# Tuning a nanobody against a PqqD family protein

The target is a PqqD family protein from Citromicrobium, or possibly one domain of it. The nanobody's site lies where the target's strands meet its helices.

Target sequence: MGFSMVAEDAVIAREESALSSQVEDRVMIMNIDTGTYYEIDKSAARIWDMLEEPKSFGEICDTLCKAYEVERSQCGSDTSRFVEEMKDLGLLRVDS

Starting nanobody: DVQLVESGGGLVQPGGSLRLSCAYSGSGIRFYAFDWYRQAPGKERELVAGISSDGSTGADSTNYADSVKGRFTISRDSAKNTVYLQMNSLKPEDTAVYYCNAKYRYRYATAEYWGQGTQVTVSS

Co-folded model of the target and the binder:
Amino acid sequence: MGFSMVAEDAVIAREESALSSQVEDRVMIMNIDTGTYYEIDKSAARIWDMLEEPKSFGEICDTLCKAYEVERSQCGSDTSRFVEEMKDLGLLRVDS
Amino acid sequence: DVQLVESGGGLVQPGGSLRLSCAYSGSGIRFYAFDWYRQAPGKERELVAGISSDGSTGADSTNYADSVKGRFTISRDSAKNTVYLQMNSLKPEDTAVYYCNAKYRYRYATAEYWGQGTQVTVSS
């Protein structure tokens, strides 16, 4: 299990280049800068949906913890992995 | 970044053969699936052939559209980073732009990449 240095007050937001739409129960994203298409896993789609507006890392984790009744540290680990992957793909940004 | 480049298209008479190539590049990326699609003028893009290597059998799995089964063969050469479509017994109905598609799996997302296409024209 890797650790992430995403601060609780870091603001997470969708990149403007990441255009998303919902097709049935799946989230599809196009990075208009690269022309690459992505389908987001159903389990991770909830975090993406929460980010219609920017939210802090802590807000995301608190919401997921409450919704799934899991340990806060597990929420933090899962959320930071998702955020880092999406950042690397140019789909999310992290402002701290 | 990932690039897919198709080649090998051209003009051929009915009954002839062509081999299309899709050369792919990217920083050591291992794609789990490749597909060939085609799009004829005024028609929707359609799947022609696919090849995937999920590793469960140790060999690639292939699939074909009914209209090309027995005439087309998809294959790949991982040492050359190339996927092939061998097209035999070509018919005028096979005239289309042929596109290569590759899929890569990230932890939370599946990326899909497309080439620019290569024209195949079957005409006397």

All structures and binding effects here are computed, not measured. Numbering runs sequentially along each chain rather than by an antibody scheme. Every mutation, and every residue numbered above 100, belongs to the binder.

The starting design uses its CDR3 loop, where Tyr108, Thr110 and Glu112 pair backbone to backbone with target Asp41, Glu39 and Tyr37, respectively. The Tyr108 side chain lies against the helices, while Arg105 forms a salt bridge with Asp41.

## Trial 1: Arg105 to Lys, Tyr106 to Lys, Tyr108 to Phe

How does the loop fare with two new lysines and a phenylalanine? Predicted binding is greatly reduced, and the starting design remains the current lead.

Originally, Arg105 pairs with target Asp41, Tyr106 rests on Glu85 and Leu89, and Tyr108 sits among Ala44, Arg81, Phe82 and Glu85. The variant cannot be placed reliably. The lysines may weaken the salt bridge or the packing, but no mutation can be blamed individually.

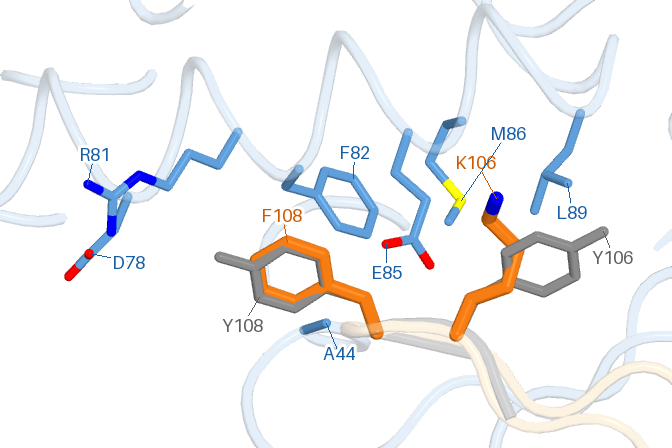
Tyr108 to Phe and Tyr106 to Lys near target Arg81, Phe82, Glu85 and Leu89, with old side chains gray, new ones orange and target residues blue. Only one of the repeated predictions is pictured each time, with dashes for its possible hydrogen bonds; the description keeps to bonds found in a majority of the models.

## Trial 2: Tyr106 to Leu, Arg107 to Glu

What follows from a smaller hydrophobic residue and a charge reversal? The pair is predicted to be beneficial, and both mutations enter the current lead.

Arg107 sat near the like-charged target Arg81, whereas Glu107 forms a salt bridge with it. The backbone hydrogen bond to Glu85 survives, although that residue is now a like-charged neighbor. Leu106 keeps the Leu89 contact and trades Glu85 for Tyr38. Nearby, Tyr108 gains a hydrogen bond to Arg81, and Ala109 exchanges its backbone bond to Glu85 for contact with Ile40. Both charge matching and hydrophobic fit could contribute.

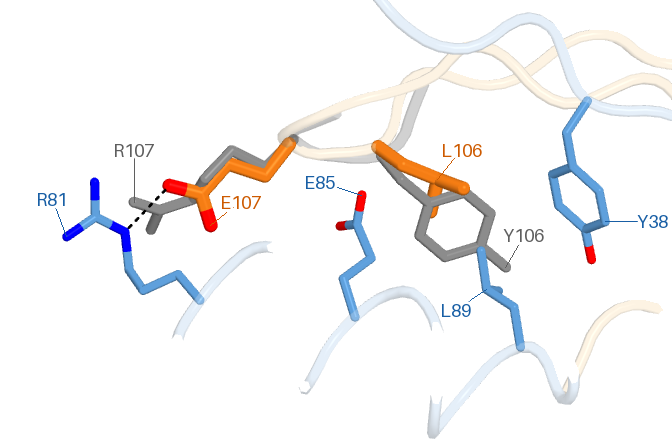
Arg107 to Glu and Tyr106 to Leu beside target Tyr38, Arg81, Glu85 and Leu89.

## Trial 3: Ala109 to Arg

What does a long, charged side chain do at position 109? It is predicted to be severely damaging and is dropped.

Ala109 holds its methyl group against target Ile40, while the arginine variant has no dependable bound structure. This spot probably offers too little room, or too nonpolar a setting, for arginine.

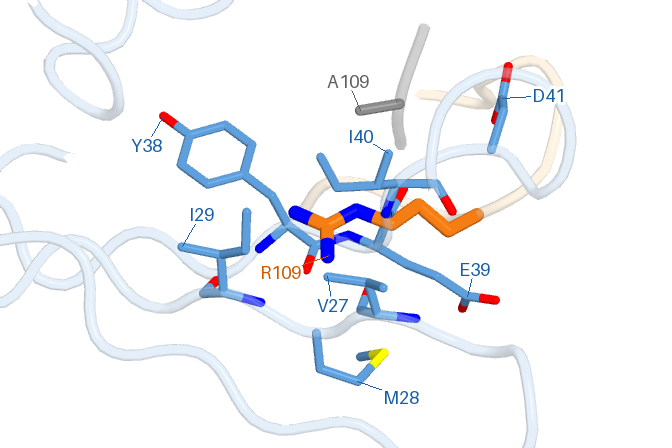
Ala109 to Arg, overlaid on the current lead's pose, near target Tyr38, Glu39 and Ile40.

## Trial 4: Tyr108 to Lys, Ala109 to Met, Thr110 to Glu

How do three consecutive flexible side chains compare? The variant underperforms heavily in silico, so the current lead stands.

The mutations remove the ring lying on target Phe82, enlarge the residue facing Ile40 and put an acid opposite Glu39. Any of these could hurt, and the variant's placement is too uncertain to separate them.

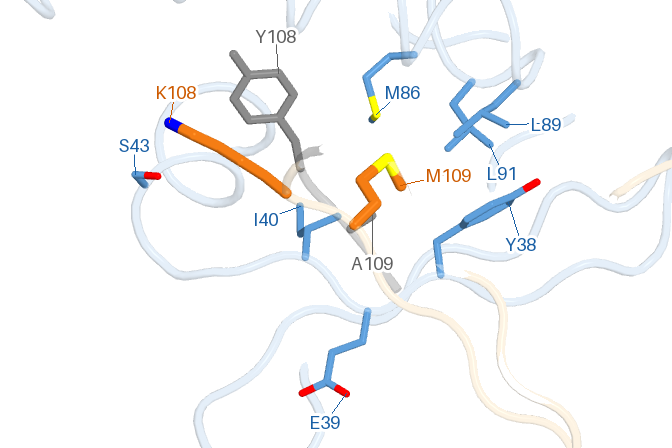
Tyr108 to Lys and Ala109 to Met with target Tyr38, Ile40, Met86 and Leu89.

## Trial 5: Glu107 to Val, Ala109 to Gly, Ala111 to Gly

What happens when an acid becomes valine and two alanines become glycine? Predicted binding is sharply reduced, and none of the mutations is kept.

Valine cannot form the salt bridge to target Arg81, and the glycines lack the methyl groups that meet Ile40 and Tyr38. Glycine also makes a backbone more flexible. These explanations are inferences, since no trustworthy complex emerges.

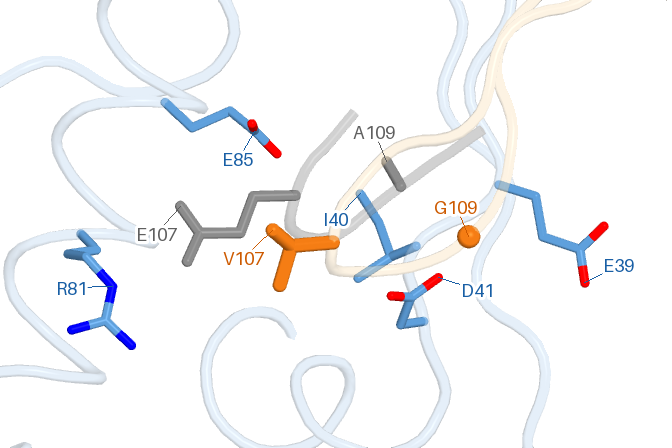
Glu107 to Val and Ala109 to Gly, overlaid on the current lead's pose, near target Ile40, Arg81 and Glu85.

## Trial 6: Arg105 to Tyr, Tyr108 to Arg, Ala109 to Arg

What comes of swapping an arginine and a tyrosine while adding another arginine? The combination is predicted to be highly deleterious and is discarded.

It removes the charge paired with target Asp41 and the ring against the helices, and its own contacts cannot be assigned with confidence. Ala109 to Arg, beside Ile40, was damaging alone and may suffice to explain the result.

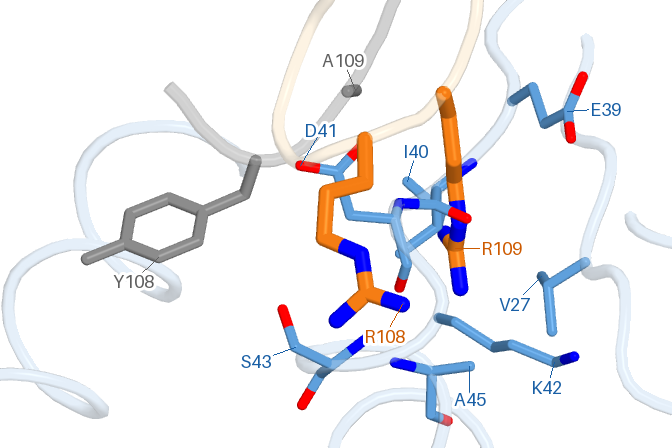
Tyr108 to Arg and Ala109 to Arg, overlaid on the current lead's pose, near target Glu39, Ile40 and Asp41.

## Trial 7: Tyr104 to Ser

How does a small polar residue compare with a ring at CDR3 position 104? Serine is predicted to be advantageous and joins the current lead.

Tyr104 only grazes target Thr36 and Tyr38, and Ser104 makes no consistent contact. The contacts do not explain the gain, though less bulk might help the loop settle.

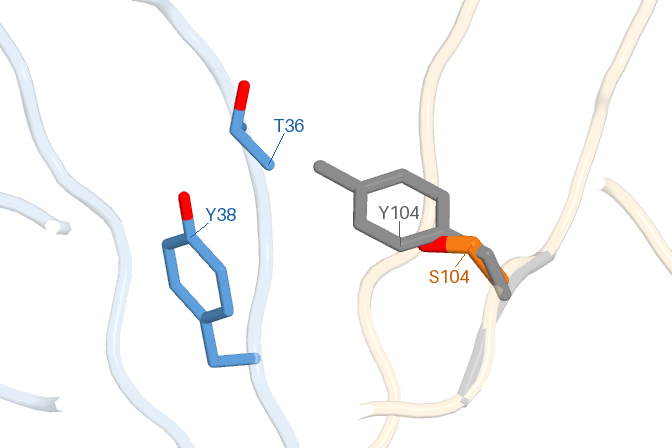
Tyr104 to Ser with target Thr36 and Tyr38.

## Trial 8: Tyr108 to Lys

What is the effect of lysine alone at position 108? It underperforms the current lead by a wide margin in silico, so tyrosine stays.

Tyr108 nestles among target Ala44, Arg81, Phe82 and Glu85, whereas the lysine variant finds no reliable position. A narrow, charged chain probably cannot replace a broad ring here, especially next to the positive Arg81.

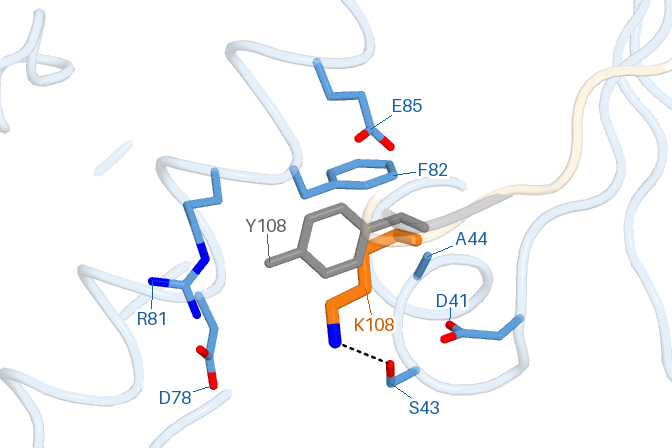
Tyr108 to Lys among target Ala44, Arg81, Phe82 and Glu85.

## Trial 9: Tyr108 to Leu, Ala109 to Pro, Thr110 to Asn

How does the loop respond to leucine, proline and asparagine in a row? Predicted binding is much reduced, and the set is rejected.

The original stretch meets target Phe82 and Ile40 and pairs with the backbone of Asp41 and Glu39. Leucine lacks a flat ring, and proline may distort that pairing. With no convincing bound model, the cause stays open.

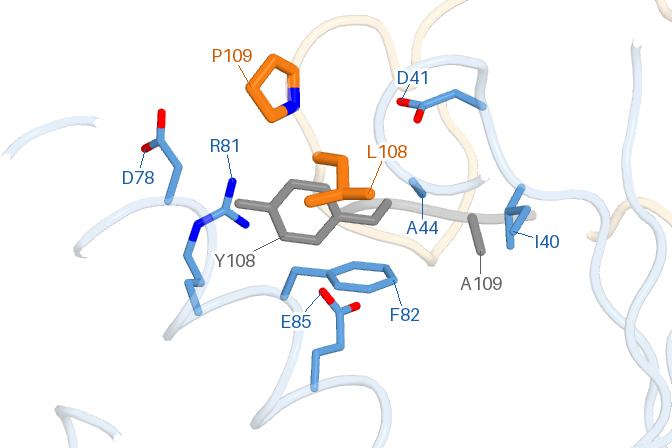
Tyr108 to Leu and Ala109 to Pro near target Ile40, Asp41, Arg81 and Phe82.

## Trial 10: Arg105 to Lys, Leu106 to Tyr, Ala111 to Ile

What if tyrosine returns to position 106, joined by lysine and isoleucine? Together they are predicted to be very damaging, and the current lead holds.

Lys105 only brushes target Asp41, where arginine made a salt bridge. Tyr106 contacts Glu85 instead of Tyr38, while Ile111 reaches Leu89 as well as Tyr38. Despite some new contacts, Ala109 leaves Ile40, Tyr113 leaves Thr36 and framework Trp114 leaves Tyr37, suggesting that the loop sits less well along the strand.

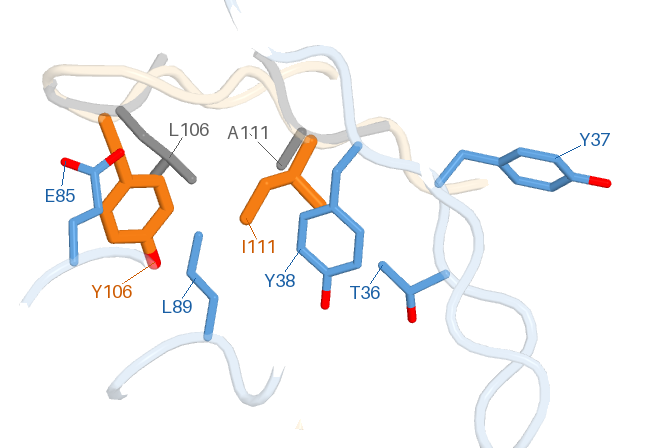
Ala111 to Ile and Leu106 to Tyr beside target Tyr38, Glu85 and Leu89.

## Trial 11: Tyr113 to Phe

What does removing a hydroxyl at the end of CDR3 do? It is predicted to be deleterious, so Tyr113 is retained.

Both rings rest on target Thr36, leaving the difference unexplained by contacts. Tyrosine's polar tip may suit this edge of the interface better.

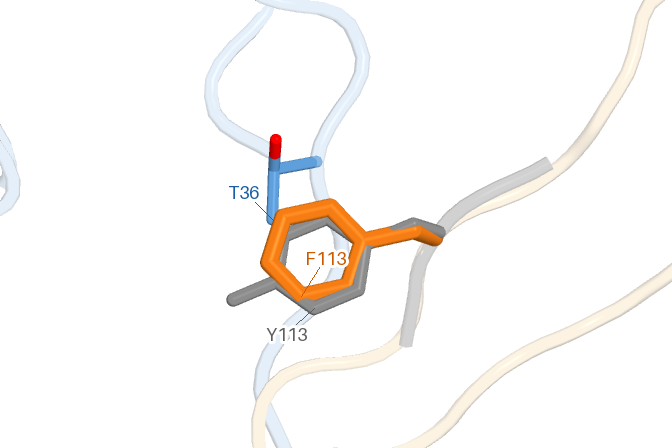
Tyr113 to Phe beside target Thr36.

## Trial 12: Leu106 to Phe, Tyr113 to Phe

How do two phenylalanines fare together? They underperform in silico, and neither is adopted.

Phe106 lies on target Glu85 and Leu89, giving up leucine's contact with Tyr38, while Phe113 still meets Thr36. Because Tyr113 to Phe carries a cost alone, the effect of Phe106 is unclear.

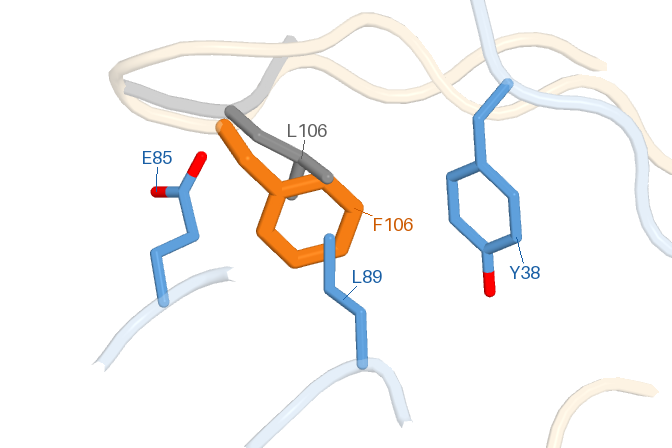
Leu106 to Phe with target Tyr38, Glu85 and Leu89.

## Trial 13: Tyr108 to Arg, Glu112 to Phe

What results from trading a ring for a charge and a charge for a ring? Predicted binding is strongly reduced, leaving the current lead in place.

Arg108 keeps the backbone bonds but abandons the helical packing, forming a salt bridge with target Asp41 and a hydrogen bond with Ser43. Arg105 loses its own bridge to Asp41. Phe112 adds packing against Met28, Tyr37 and Glu39, but the new contacts apparently do not offset the losses.

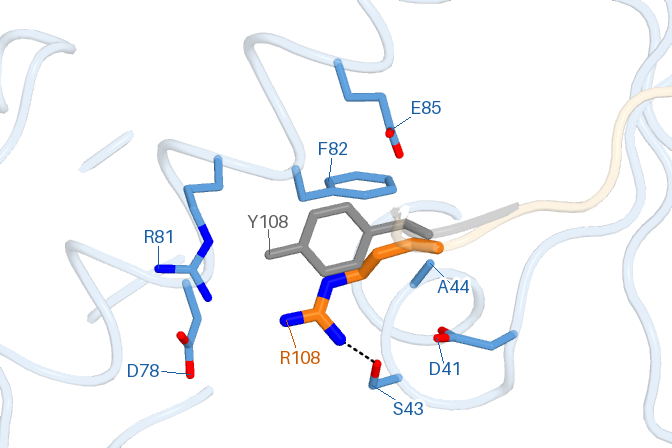
Tyr108 to Arg near target Asp41, Ser43, Arg81 and Phe82.

## Trial 14: Glu107 to Asp, Ala111 to Val

How do a shorter acid and a slightly larger hydrophobic residue compare? The pair is predicted to be severely deleterious and is not kept.

Asp107 loses the salt bridge to target Arg81 yet stays near the negative Glu85. Val111 still touches Tyr38, but Leu106, Ala109 and Tyr113 lose their respective contacts with Tyr38, Ile40 and Thr36. Short reach at 107, crowding at 111 or both may be responsible.

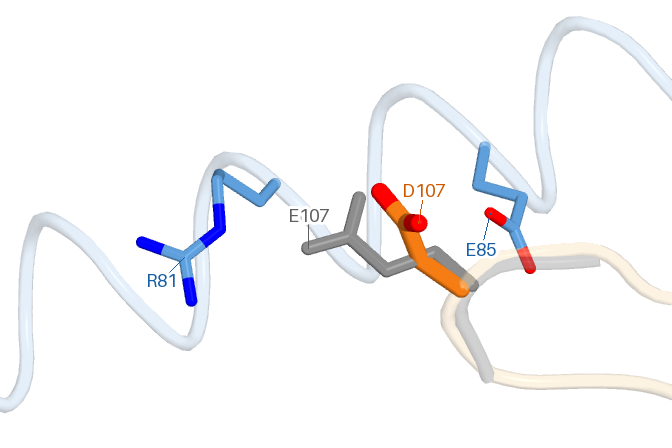
Glu107 to Asp with target Arg81 and Glu85.

## Trial 15: Leu106 to Gln

What does a polar residue of similar size do at position 106? In silico it underperforms by a large margin, so leucine remains.

Gln106 contacts target Glu85 and Leu89 but not Tyr38, and Ala109 leaves Ile40 for a backbone bond to Glu85. The amide probably suits the hydrophobic surface of Tyr38 and Leu89 less well than leucine does.

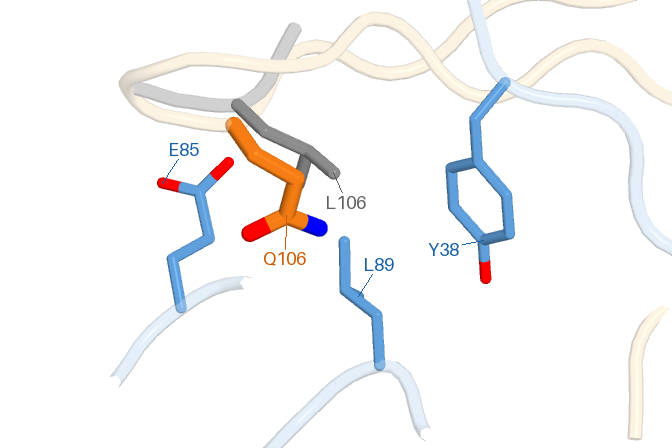
Leu106 to Gln near target Tyr38, Glu85 and Leu89.

## Trial 16: Tyr113 to Arg

How does arginine serve at position 113? Predicted binding is reduced, and the mutation is dropped.

Arg113 keeps the packing against target Thr36 and adds a hydrogen bond to it, so the contacts do not account for the decline. Since phenylalanine also falls short, this position may prefer a ring and a polar group together.

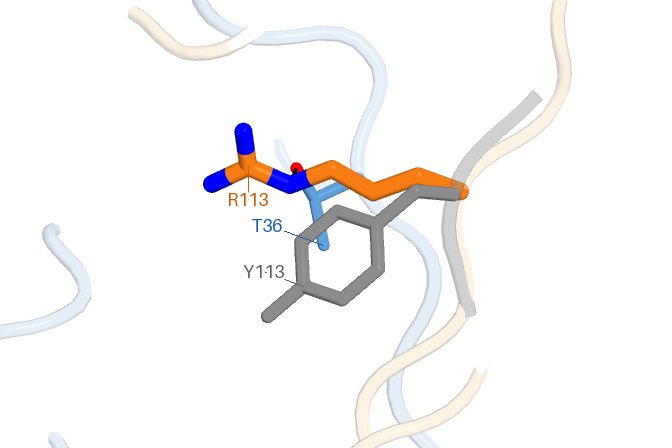
Tyr113 to Arg beside target Thr36.

## Trial 17: Ser53 to Thr, Tyr108 to Phe, Glu112 to Ile

What happens when a CDR2 mutation accompanies two less polar CDR3 residues? Predicted binding is improved, and all three pass into the current lead.

Phe108 loses the hydrogen bond to target Arg81 but preserves the ring packing and backbone bonds, so the hydroxyl appears dispensable here. Ile112 keeps its backbone pairing with Tyr37 and now also lies against it, and branched residues like isoleucine generally suit strands. Glu107 gains packing against Arg81. Binder position 53 has no consistent contact before or after. No single mutation can take the credit.

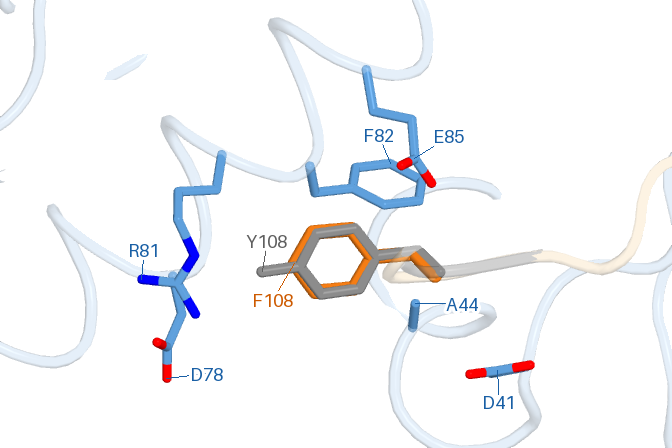
Tyr108 to Phe among target Asp41, Ala44, Arg81, Phe82 and Glu85.

## Trial 18: Thr110 to Asp, Ala111 to Thr, Tyr113 to Phe

What is the effect of aspartate, threonine and phenylalanine along this stretch? They are predicted to be highly damaging, and the current lead is retained.

Asp110 keeps its backbone bond but brings negative charge beside target Glu39. Thr111 still meets Tyr38, while Phe113 loses Thr36. Although Lys103 gains a salt bridge to Glu39, Asp41 loses both its bridge to Arg105 and its backbone bond to Phe108. Repulsion and crowding may add to the cost already seen for Phe113.

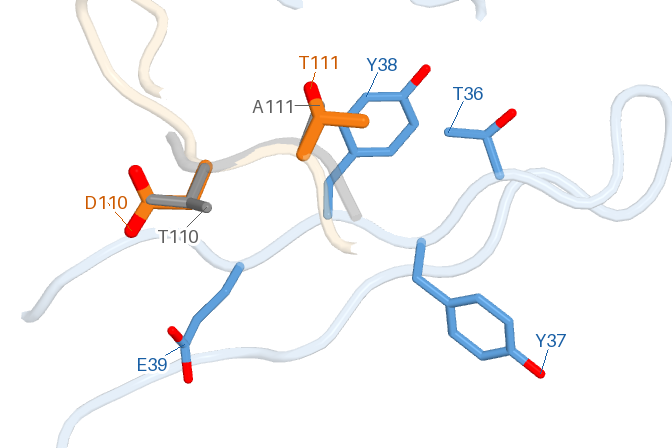
Thr110 to Asp and Ala111 to Thr along target Thr36, Tyr37, Tyr38 and Glu39.

## Trial 19: Ser52 to Arg, Gly55 to Ala

What do two larger residues in CDR2 change? They are predicted to be roughly neutral and are not carried forward.

Neither binder position makes lasting contact with the target before or after, which is consistent with the lack of effect.

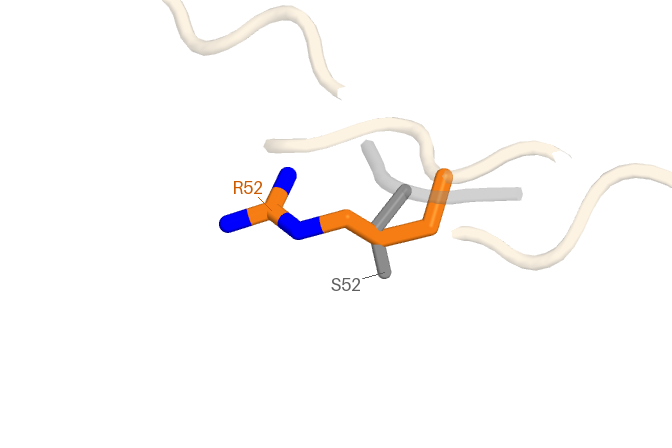
Ser52 to Arg, with no target residue close enough to be drawn.

## The resulting design

The best design overall comes from trial 17 and far outperforms the start in silico, with a confidently predicted interface. It carries Ser53 to Thr, Tyr104 to Ser, Tyr106 to Leu, Arg107 to Glu, Tyr108 to Phe and Glu112 to Ile.

Final sequence: DVQLVESGGGLVQPGGSLRLSCAYSGSGIRFYAFDWYRQAPGKERELVAGISTDGSTGADSTNYADSVKGRFTISRDSAKNTVYLQMNSLKPEDTAVYYCNAKSRLEFATAIYWGQGTQVTVSS

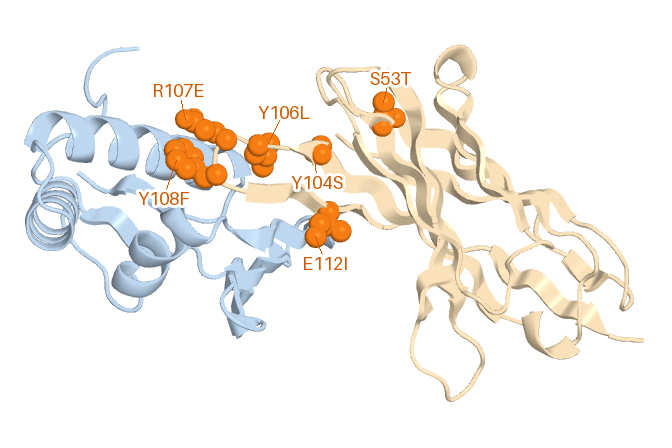
The whole final complex, with the target pale blue, the binder pale orange and side chains that differ from the start as orange spheres.

## What this target wants from a binder

The predictions favor a CDR3 that pairs its backbone with target Tyr37, Glu39 and Asp41 while setting an aromatic ring, Phe108 or Tyr108, against Ala44, Arg81, Phe82 and Glu85. Two charges flank that ring: Arg105 for target Asp41, and Glu107 for Arg81.

Around them, the favored loop has leucine at 106 between target Tyr38 and Leu89, and small alanines at 109 and 111 against Ile40 and Tyr38. Uncharged Thr110 faces Glu39, hydrophobic Ile112 and Trp114 meet Tyr37, and Tyr113 covers Thr36. Serine is preferred to tyrosine at 104.

Single mutations argue against lysine at 108, arginine at 109, glutamine at 106, and phenylalanine or arginine at 113. With less certainty, combined mutations argue against other nonaromatic residues at 108, a shorter acid at 107, an acid at 110, and replacing either alanine with glycine or something bulkier.